# Antibody substitutions against a Bacteroidota sorting domain protein

The target is a secretion system C-terminal sorting domain-containing protein from unclassified Bacteroidota.

Target sequence: MTDPCFNYTGVEENVSGTEDFSIFPNPTNGIFLIKSNNGINEIKIYNVLGEKIYKIKDCKQMKSIEINLSYYPKGVYFVKINDNNKIYTQKILIK

Starting antibody Fv, numbered sequentially along each chain: VH: EVQLQQSGAELVKPGASVKLSCTASGFPITNNNMHWVKQRPEQGLEWIGRIYPSIDLIKYDPKFQGKATITADTSSNAAYLQLSSLTSEDTAVYFCARERDGFDYWGQGTLVTVSS VL: DIVLTQSPASLAVSLGQRATISCRASESVDYWGEDELHWYQQKPGQPPKLLIYRASRLASGIPTRFSGSGSRTDFTLTINPVEADDVATYYCQQDATSLDAFGGGTKLEIK

Folding the sequences together gives this model.
Amino acid sequence: MTDPCFNYTGVEENVSGTEDFSIFPNPTNGIFLIKSNNGINEIKIYNVLGEKIYKIKDCKQMKSIEINLSYYPKGVYFVKINDNNKIYTQKILIK
Amino acid sequence: EVQLQQSGAELVKPGASVKLSCTASGFPITNNNMHWVKQRPEQGLEWIGRIYPSIDLIKYDPKFQGKATITADTSSNAAYLQLSSLTSEDTAVYFCARERDGFDYWGQGTLVTVSS
Amino acid sequence: DIVLTQSPASLAVSLGQRATISCRASESVDYWGEDELHWYQQKPGQPPKLLIYRASRLASGIPTRFSGSGSRTDFTLTINPVEADDVATYYCQQDATSLDAFGGGTKLEIK
């Protein structure tokens, strides 16, 4: 459980279509919306090297938030979302 | 190149207020955590608080609640620290910093001197 | 809130020798599998510079003679070998909780 990008509940278990949260559009131009029925407390985003390139703490259980990574290199990123009960991980593609 | 340029030194009287600025270049502050850190002369670093500007998400250390006000202006790409009711305890250098994985870029610091 | 206690407050080390600086947290800084503890170097008149992030990862551009180790509550910054350019104050910092905190600092001198 030492690599936050790959050690959650397995690879891509929480892709688009889970009832608890959604991330869209994916693929994205770098701008995407995260929605969560349970609320969002924290978001962390990692590149393929495991570097944290984005973090928001204390999101006050917001049900949705827009993320803008349009200034970042195109490629695959891993979004980790904490709702105070579980951590969810989803892969996104910025193209 | 990422840079944080802070406003110049301030000499102010007790009881006054001051507003310090931190202008970013090379990245938009809108989608980044911006932090403020205090350092009294010959002393250590004290975390004041942070702002995530796009949703105005602000957090303060309780010691600075009521003393410090953190704001941002995304159109000028700048974060601000306002200090109120100044006393000699507020004499310090104030740094701004960007957070990614730790505080990876820091401003040069702004000296505030509170003197009668 | 988490209190970080650094030791020693100051140390003097001969050039070429090893310097070891400790940071102890009052509560674990592990946050869902990552130790959210970072180390900074500050030379007089300068802002702090990030050395180590997440306990043991070397920041970009930092020489490999700097290393970090430890977990949960007990962390160590090691400088080996110490060079003249390393005269500075070193700080640990945690962001595992909603309130960030710095340690009190450790001043390194050459003897």

All structures and outcomes here are computed, so any change in binding is a prediction rather than a measurement.

## 1. What does heavy-chain Y52->V/D101->K do?

This mutant is a much poorer predicted binder than the template, the best design so far, which here is the starting antibody. In the template, heavy-chain Y52 in CDR-H2 rests against target Y54 and I56, and D101 in CDR-H3 forms a salt bridge with target K52. Valine shortens the first side chain, while lysine puts a positive charge where one would probably be repelled. The mutant cannot be placed reliably on the target, so these explanations are inferences.

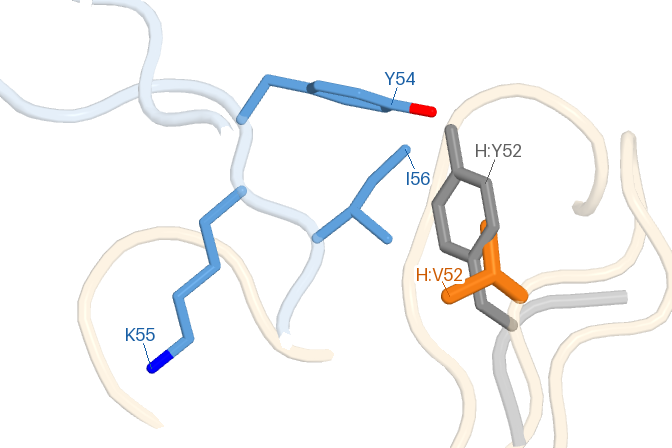
Heavy-chain Y52->V near target Y54, K55 and I56, with the old side chain gray, the new one orange and target residues blue. Only one of the repeated predictions is pictured each time, with dashes for its possible hydrogen bonds; a bond that most other predictions lack is treated as absent in the text.

## 2. How does heavy-chain E99->A/light-chain Y31->F fare?

It is a poorer predicted binder. Alanine removes the CDR-H3 carboxylate that pairs with target K55. In CDR-L1, phenylalanine lacks the hydroxyl that hydrogen-bonds to target E42 and N82. Either loss could matter, but the modelled complex is too uncertain to say which.

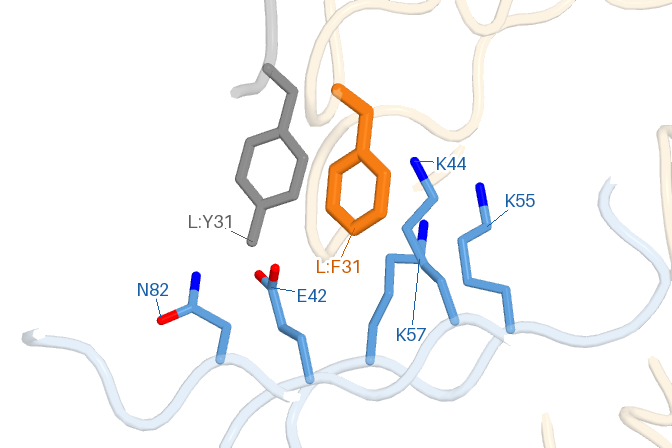
Light-chain Y31->F with target E42, K44, K55, K57 and N82.

## 3. What follows from heavy-chain N33->S/light-chain D95->E?

The mutant is a comparable predicted binder, and the template stays. Serine in CDR-H1 gives up asparagine's hydrogen bond to the backbone of target K55. The longer glutamate in CDR-L3 keeps both the salt bridge to K55 and the backbone hydrogen bond to target K57. Heavy-chain Y52 also shifts from target Y54 toward K55 and K57, which may offset the lost bond.

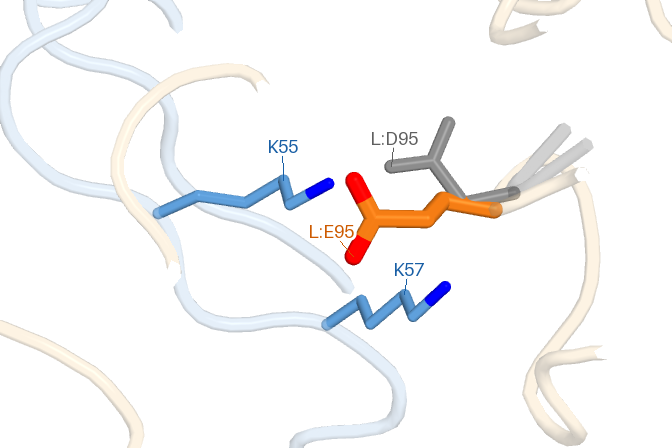
Light-chain D95->E beside target K55 and K57.

## 4. What happens with light-chain G33->N/T97->W?

The result is neither a better nor a poorer predicted binder. Light-chain position 33 has no lasting contact with the target as either residue. Position 97 hydrogen-bonds to target K57 through its own backbone, which tryptophan does just as threonine did. That probably explains why so large a change of side chain is tolerated.

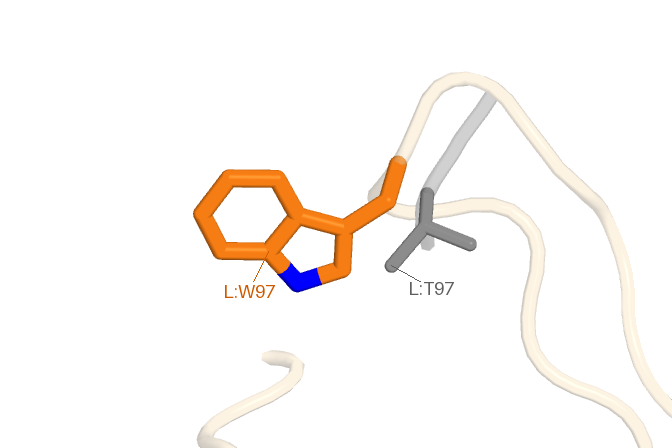
Light-chain T97->W, with no target residue near enough to be drawn.

## 5. How does heavy-chain N31->G/E99->D compare?

This is a better predicted binder, and it becomes the template. Heavy-chain N31 in CDR-H1 only grazes target Y54, N68 and Y71, so glycine sacrifices little. Aspartate at 99 keeps the salt bridge to target K55 with a shorter side chain.

Nearby, heavy-chain Y52 trades its contacts with target Y54 for a hydrogen bond to the backbone of K57, and heavy-chain I55 settles against target I56. Glycine's flexibility or a more compact ion pair might improve the fit, but the two substitutions cannot be credited separately.

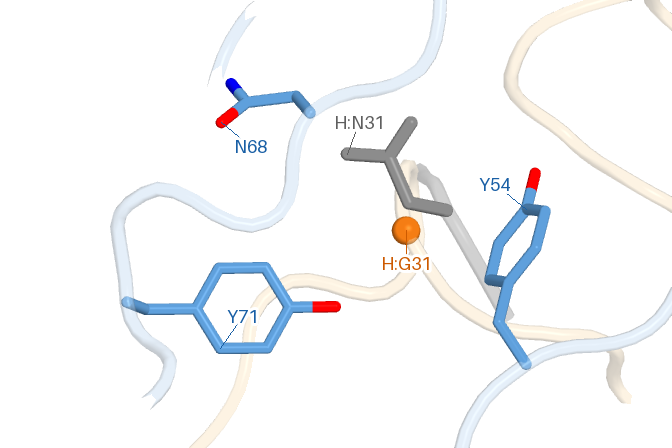
Heavy-chain N31->G near target Y54, N68 and Y71.

## 6. What comes of heavy-chain Y52->L/light-chain R57->N?

The mutant is about as good a predicted binder as the template, and is not kept. Leucine still lies against target I56, though tyrosine's contacts with target K55 and K57 disappear. Hydrophobic contact with I56 may therefore be the main job of heavy-chain position 52. Light-chain R57 in CDR-L2 only brushes target G50, so asparagine has little to lose.

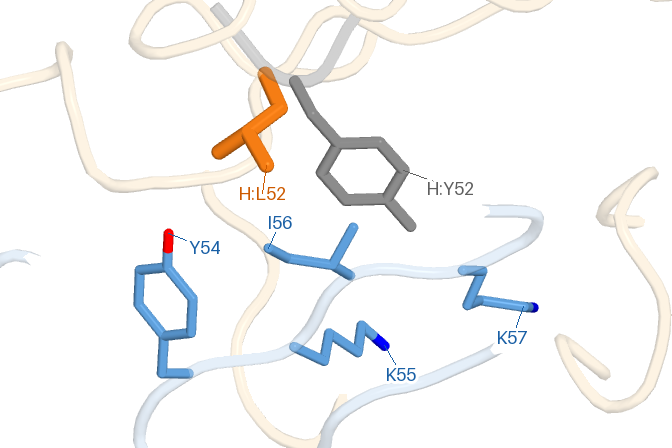
Heavy-chain Y52->L alongside target Y54, K55, I56 and K57.

## 7. What is the effect of heavy-chain G31->A/D101->N?

A far poorer predicted binder results. Asparagine at 101 still touches target K52 and hydrogen-bonds to its backbone, but without a charge it cannot form the salt bridge. Heavy-chain A31 gains a backbone hydrogen bond to target Y72, while heavy-chain R100 loses its own bond to that residue. The missing charge is a plausible cause, although the rearrangement at Y72 may contribute.

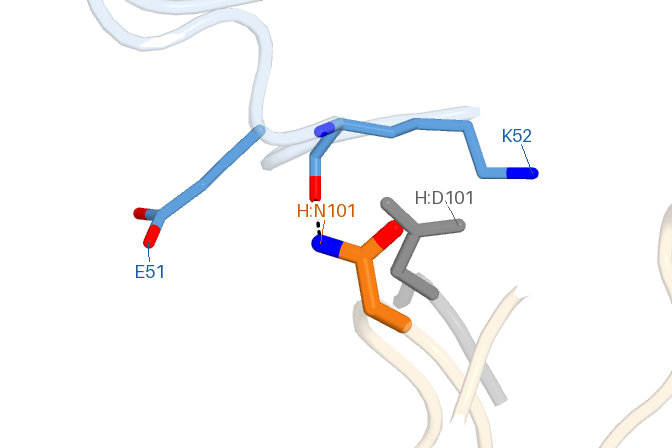
Heavy-chain D101->N next to target E51 and K52.

## 8. Where does heavy-chain R100->F/light-chain Y31->V lead?

It leads to a much poorer predicted binder. Heavy-chain R100 in CDR-H3 lies against target I53 and Y72 and hydrogen-bonds to Y72, whereas phenylalanine hardly reaches them. Valine at light-chain 31 loses the hydrogen bond to target E42 and nearly all contact with E42 and K44. Two separate patches loosen together, and either could account for the decline.

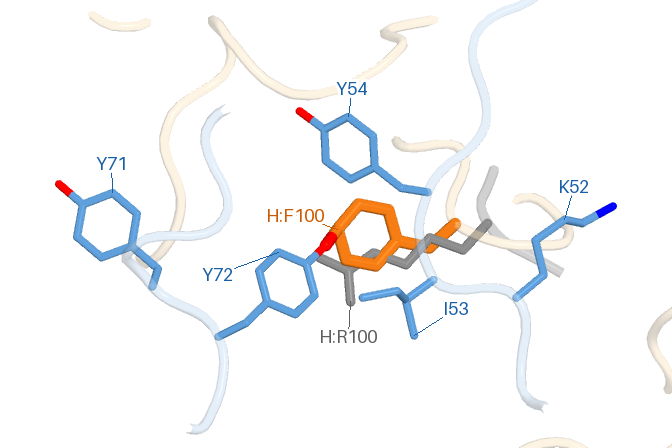
Heavy-chain R100->F with target K52, I53, Y54, Y71 and Y72.

## 9. What about heavy-chain G31->Q/light-chain R54->K?

The mutant is a far poorer predicted binder. Glutamine adds bulk near target Y54 and N68. Lysine keeps the charge of light-chain R54 in CDR-L2, but is shorter and may miss its hydrogen bond to the backbone of target G50. No dependable arrangement of the complex emerges, so both ideas remain tentative.

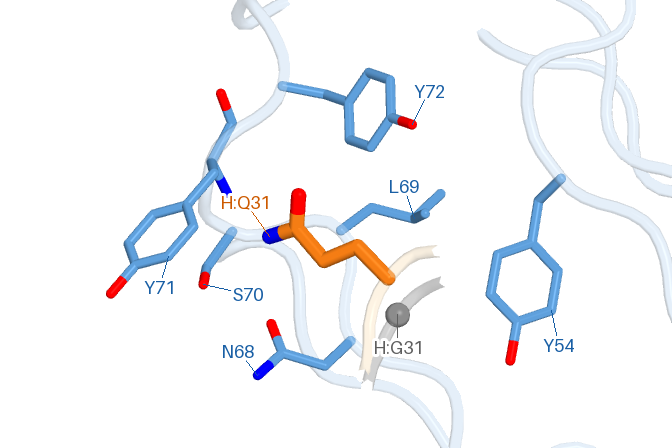
Heavy-chain G31->Q near target Y54, N68, L69, S70, Y71 and Y72.

## 10. How does heavy-chain L57->S/R100->Y turn out?

Compared with the template, it is a much poorer predicted binder. Tyrosine at 100 sits against target K52 and I53 but lacks arginine's contacts with target Y72. Heavy-chain position 57 in CDR-H2 makes only glancing contact as either leucine or serine. Suspicion therefore falls mainly on the loss of R100, whose long, flexible side chain neither aromatic ring seems to imitate.

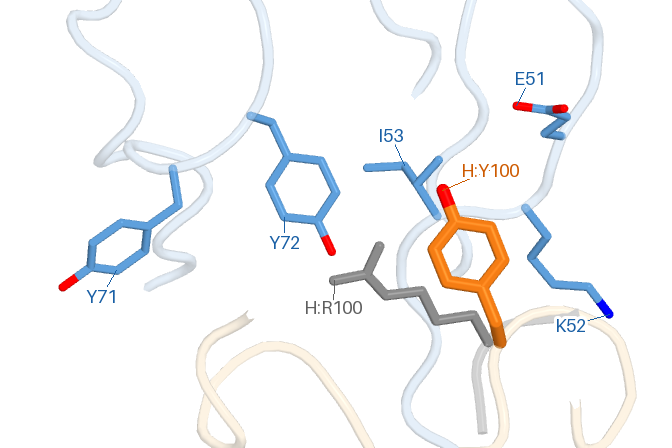
Heavy-chain R100->Y among target E51, K52, I53, Y71 and Y72.

## 11. What does light-chain E34->D/S98->N change?

Little changes, as the mutant is a similar predicted binder and the template stands. Aspartate in CDR-L1 preserves the hydrogen bond to target Y46 despite its shorter reach. Asparagine in CDR-L3 makes fuller contact with target D58 than serine does, with no evident benefit.

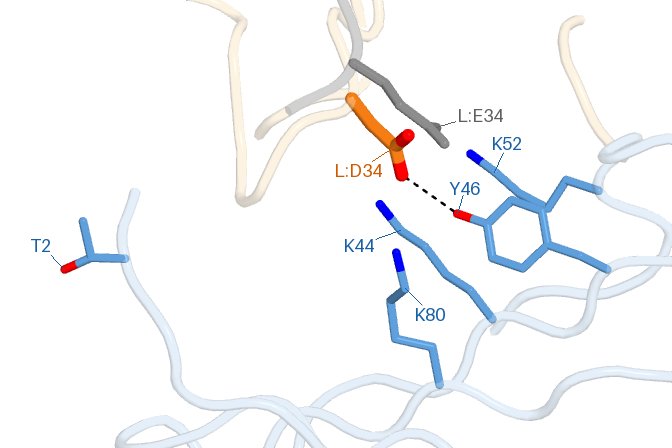
Light-chain E34->D with target T2, K44, Y46, K52 and K80.

## 12. What happens with heavy-chain G31->S/light-chain E36->M?

This mutant is a far poorer predicted binder. Light-chain E36 in CDR-L1 forms salt bridges with target K44 and K52, and neutral methionine scarcely contacts either. Heavy-chain S31 only skims the target. Light-chain E34 picks up a salt bridge to K52, and heavy-chain G26 and F27 engage target Y71, but these gains evidently fall short. Losing the acid between the lysines is the likelier cause, though an effect of serine cannot be excluded.

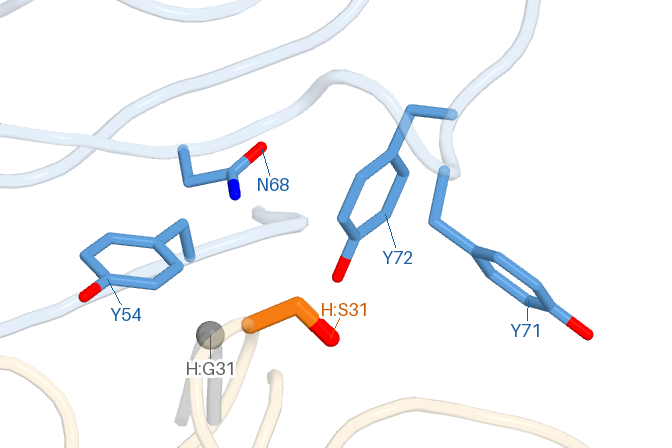
Heavy-chain G31->S near target Y54, N68, Y71 and Y72.

## 13. How does heavy-chain G31->I/D101->S fare?

It is a much poorer predicted binder. Serine at 101 loses the salt bridge and hydrogen bond to target K52. Isoleucine at 31 leans on target Y72, and heavy-chain R100 loses its hydrogen bond there, as it did in the G31->A/D101->N mutant. A side chain at 31 may compete for Y72, or removing D101 may unsettle its neighbor R100. These pairs cannot distinguish the two.

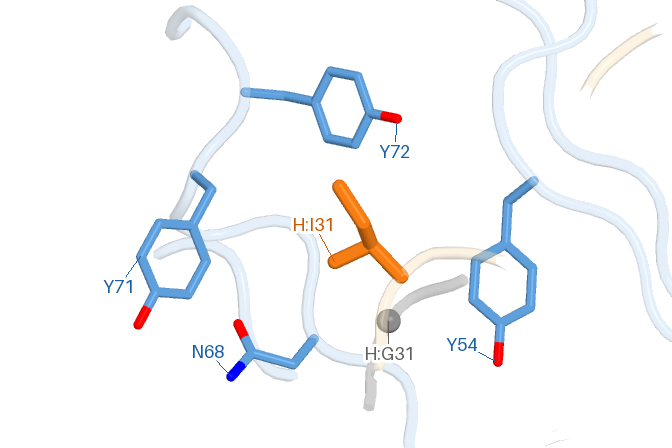
Heavy-chain G31->I with target Y54, N68, Y71 and Y72.

## 14. What comes of heavy-chain Y52->F/light-chain Y31->H?

The mutant is a better predicted binder, and both substitutions pass into the new template. Phenylalanine gives up the hydrogen bond to the backbone of target K57 and nestles against target Y54 and I56, a surface that suits a nonpolar ring. Histidine keeps the hydrogen bond to target E42 with a smaller ring that no longer presses on target K44.

Next door, light-chain W32 gains contact with target I81, while light-chain E34 loses its bond to target Y46. Improved hydrophobic packing is a reasonable explanation, but neither substitution is tested alone.

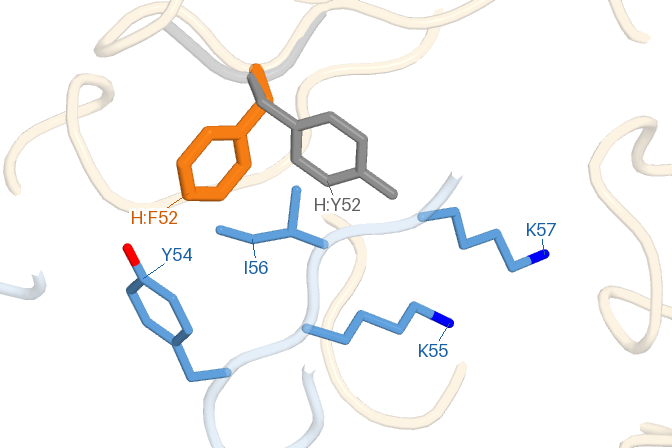
Heavy-chain Y52->F beside target Y54, K55, I56 and K57.

## 15. How does light-chain E34->Q/S98->E compare?

It is an equivalent predicted binder, so the template is unchanged. Light-chain position 34 now has no persistent target contact, and removing its charge appears harmless. Glutamate at 98 brings a negative charge close to target D58, and heavy-chain R50 loses its salt bridge with D58. These contacts look unfavorable and do not explain the level outcome.

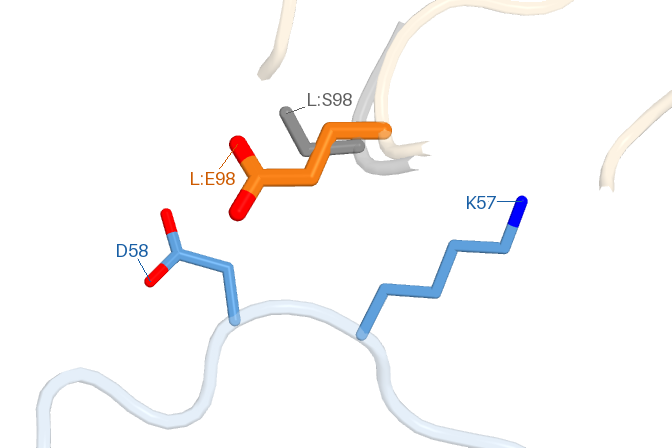
Light-chain S98->E near target K57 and D58.

## 16. What follows from heavy-chain D101->M/light-chain H31->R?

The outcome is a far poorer predicted binder. Methionine still touches target K52 but provides neither the salt bridge nor the hydrogen bond. Arginine might seem a natural partner for target E42, yet it loses that contact and merely grazes the like-charged target K44. Heavy-chain D99 also loses its salt bridge to target K55, which light-chain E36 takes up. The damage seems to spread through the network of charges.

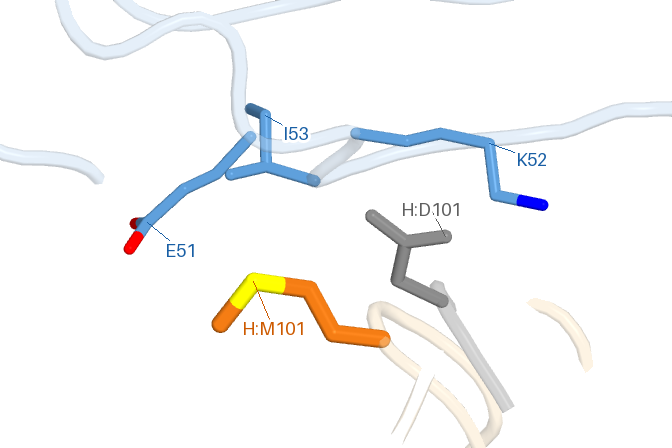
Heavy-chain D101->M next to target E51, K52 and I53.

## 17. What is the effect of heavy-chain L57->I/light-chain W32->M?

As a predicted binder the mutant roughly matches the template, which is retained. Isoleucine keeps contact with target D58 but not K60. Methionine in CDR-L1 covers most of tryptophan's patch, namely target E42, K44, K80, N82 and I87, missing I81 but adding a backbone hydrogen bond to K80. A long, nonpolar side chain appears able to stand in for the ring.

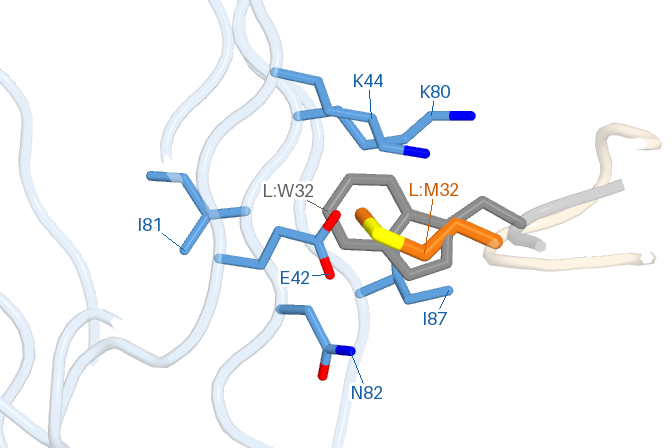
Light-chain W32->M among target E42, K44, K80, I81, N82 and I87.

## 18. What does heavy-chain R100->L/light-chain W32->Q do?

It gives a poorer predicted binder. Leucine lies against target K52, I53 and Y54 and gains a backbone hydrogen bond to K55, but leaves target Y72. Glutamine hydrogen-bonds to target E42, yet of tryptophan's broad packing only the contact with I87 survives. Heavy-chain D101 and light-chain R54 also lose their hydrogen bonds to the target backbone. Both substitutions may share the cost.

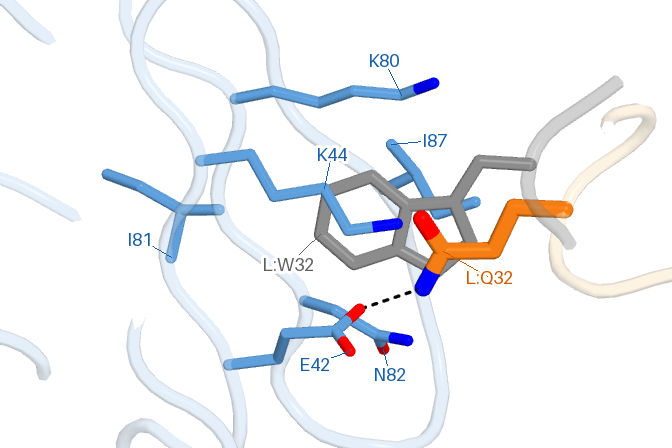
Light-chain W32->Q with target E42, K44, K80, I81, N82 and I87.

## What does this target want from a binder?

The best design overall is mutant 14, which carries heavy-chain N31->G/Y52->F/E99->D and light-chain Y31->H. It is a far better predicted binder than the starting antibody, and its interface is modelled with confidence.

Final sequence: VH: EVQLQQSGAELVKPGASVKLSCTASGFPITGNNMHWVKQRPEQGLEWIGRIFPSIDLIKYDPKFQGKATITADTSSNAAYLQLSSLTSEDTAVYFCARDRDGFDYWGQGTLVTVSS VL: DIVLTQSPASLAVSLGQRATISCRASESVDHWGEDELHWYQQKPGQPPKLLIYRASRLASGIPTRFSGSGSRTDFTLTINPVEADDVATYYCQQDATSLDAFGGGTKLEIK

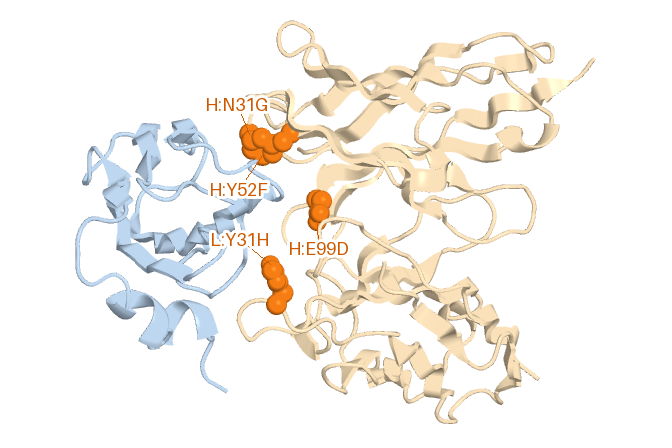
The whole final complex, with the target pale blue, the binder pale orange and side chains that differ from the start as orange spheres.

The predictions favor acidic side chains facing the target's lysines. Heavy-chain D101 pairs with target K52, light-chain E36 with K44 and K52, heavy-chain D99 and light-chain D95 with K55, and light-chain D100 with K57. Every mutant that removes the charge at heavy-chain 99 or 101 or light-chain 36 is a poorer predicted binder, although each also carries a second substitution.

Around these charges, the predictions favor arginine at heavy-chain 100 to span target I53 and Y72, and a sizeable hydrophobic residue at heavy-chain 52 against target I56, with phenylalanine in the best design. Light-chain 31 appears to need a ring that can hydrogen-bond to target E42, and light-chain 32 a large nonpolar side chain such as tryptophan or methionine. Heavy-chain G31 and light-chain R54 are safest kept, though the evidence for each is entangled with other changes.

Light-chain positions 33, 34, 57, 97 and 98 tolerate the substitutions tried, with no predicted gain. The main changes to avoid are neutralizing or reversing the acids that meet the target's lysines, replacing heavy-chain R100 with an aromatic or aliphatic residue, and giving up the hydrogen bond from light-chain 31 to target E42.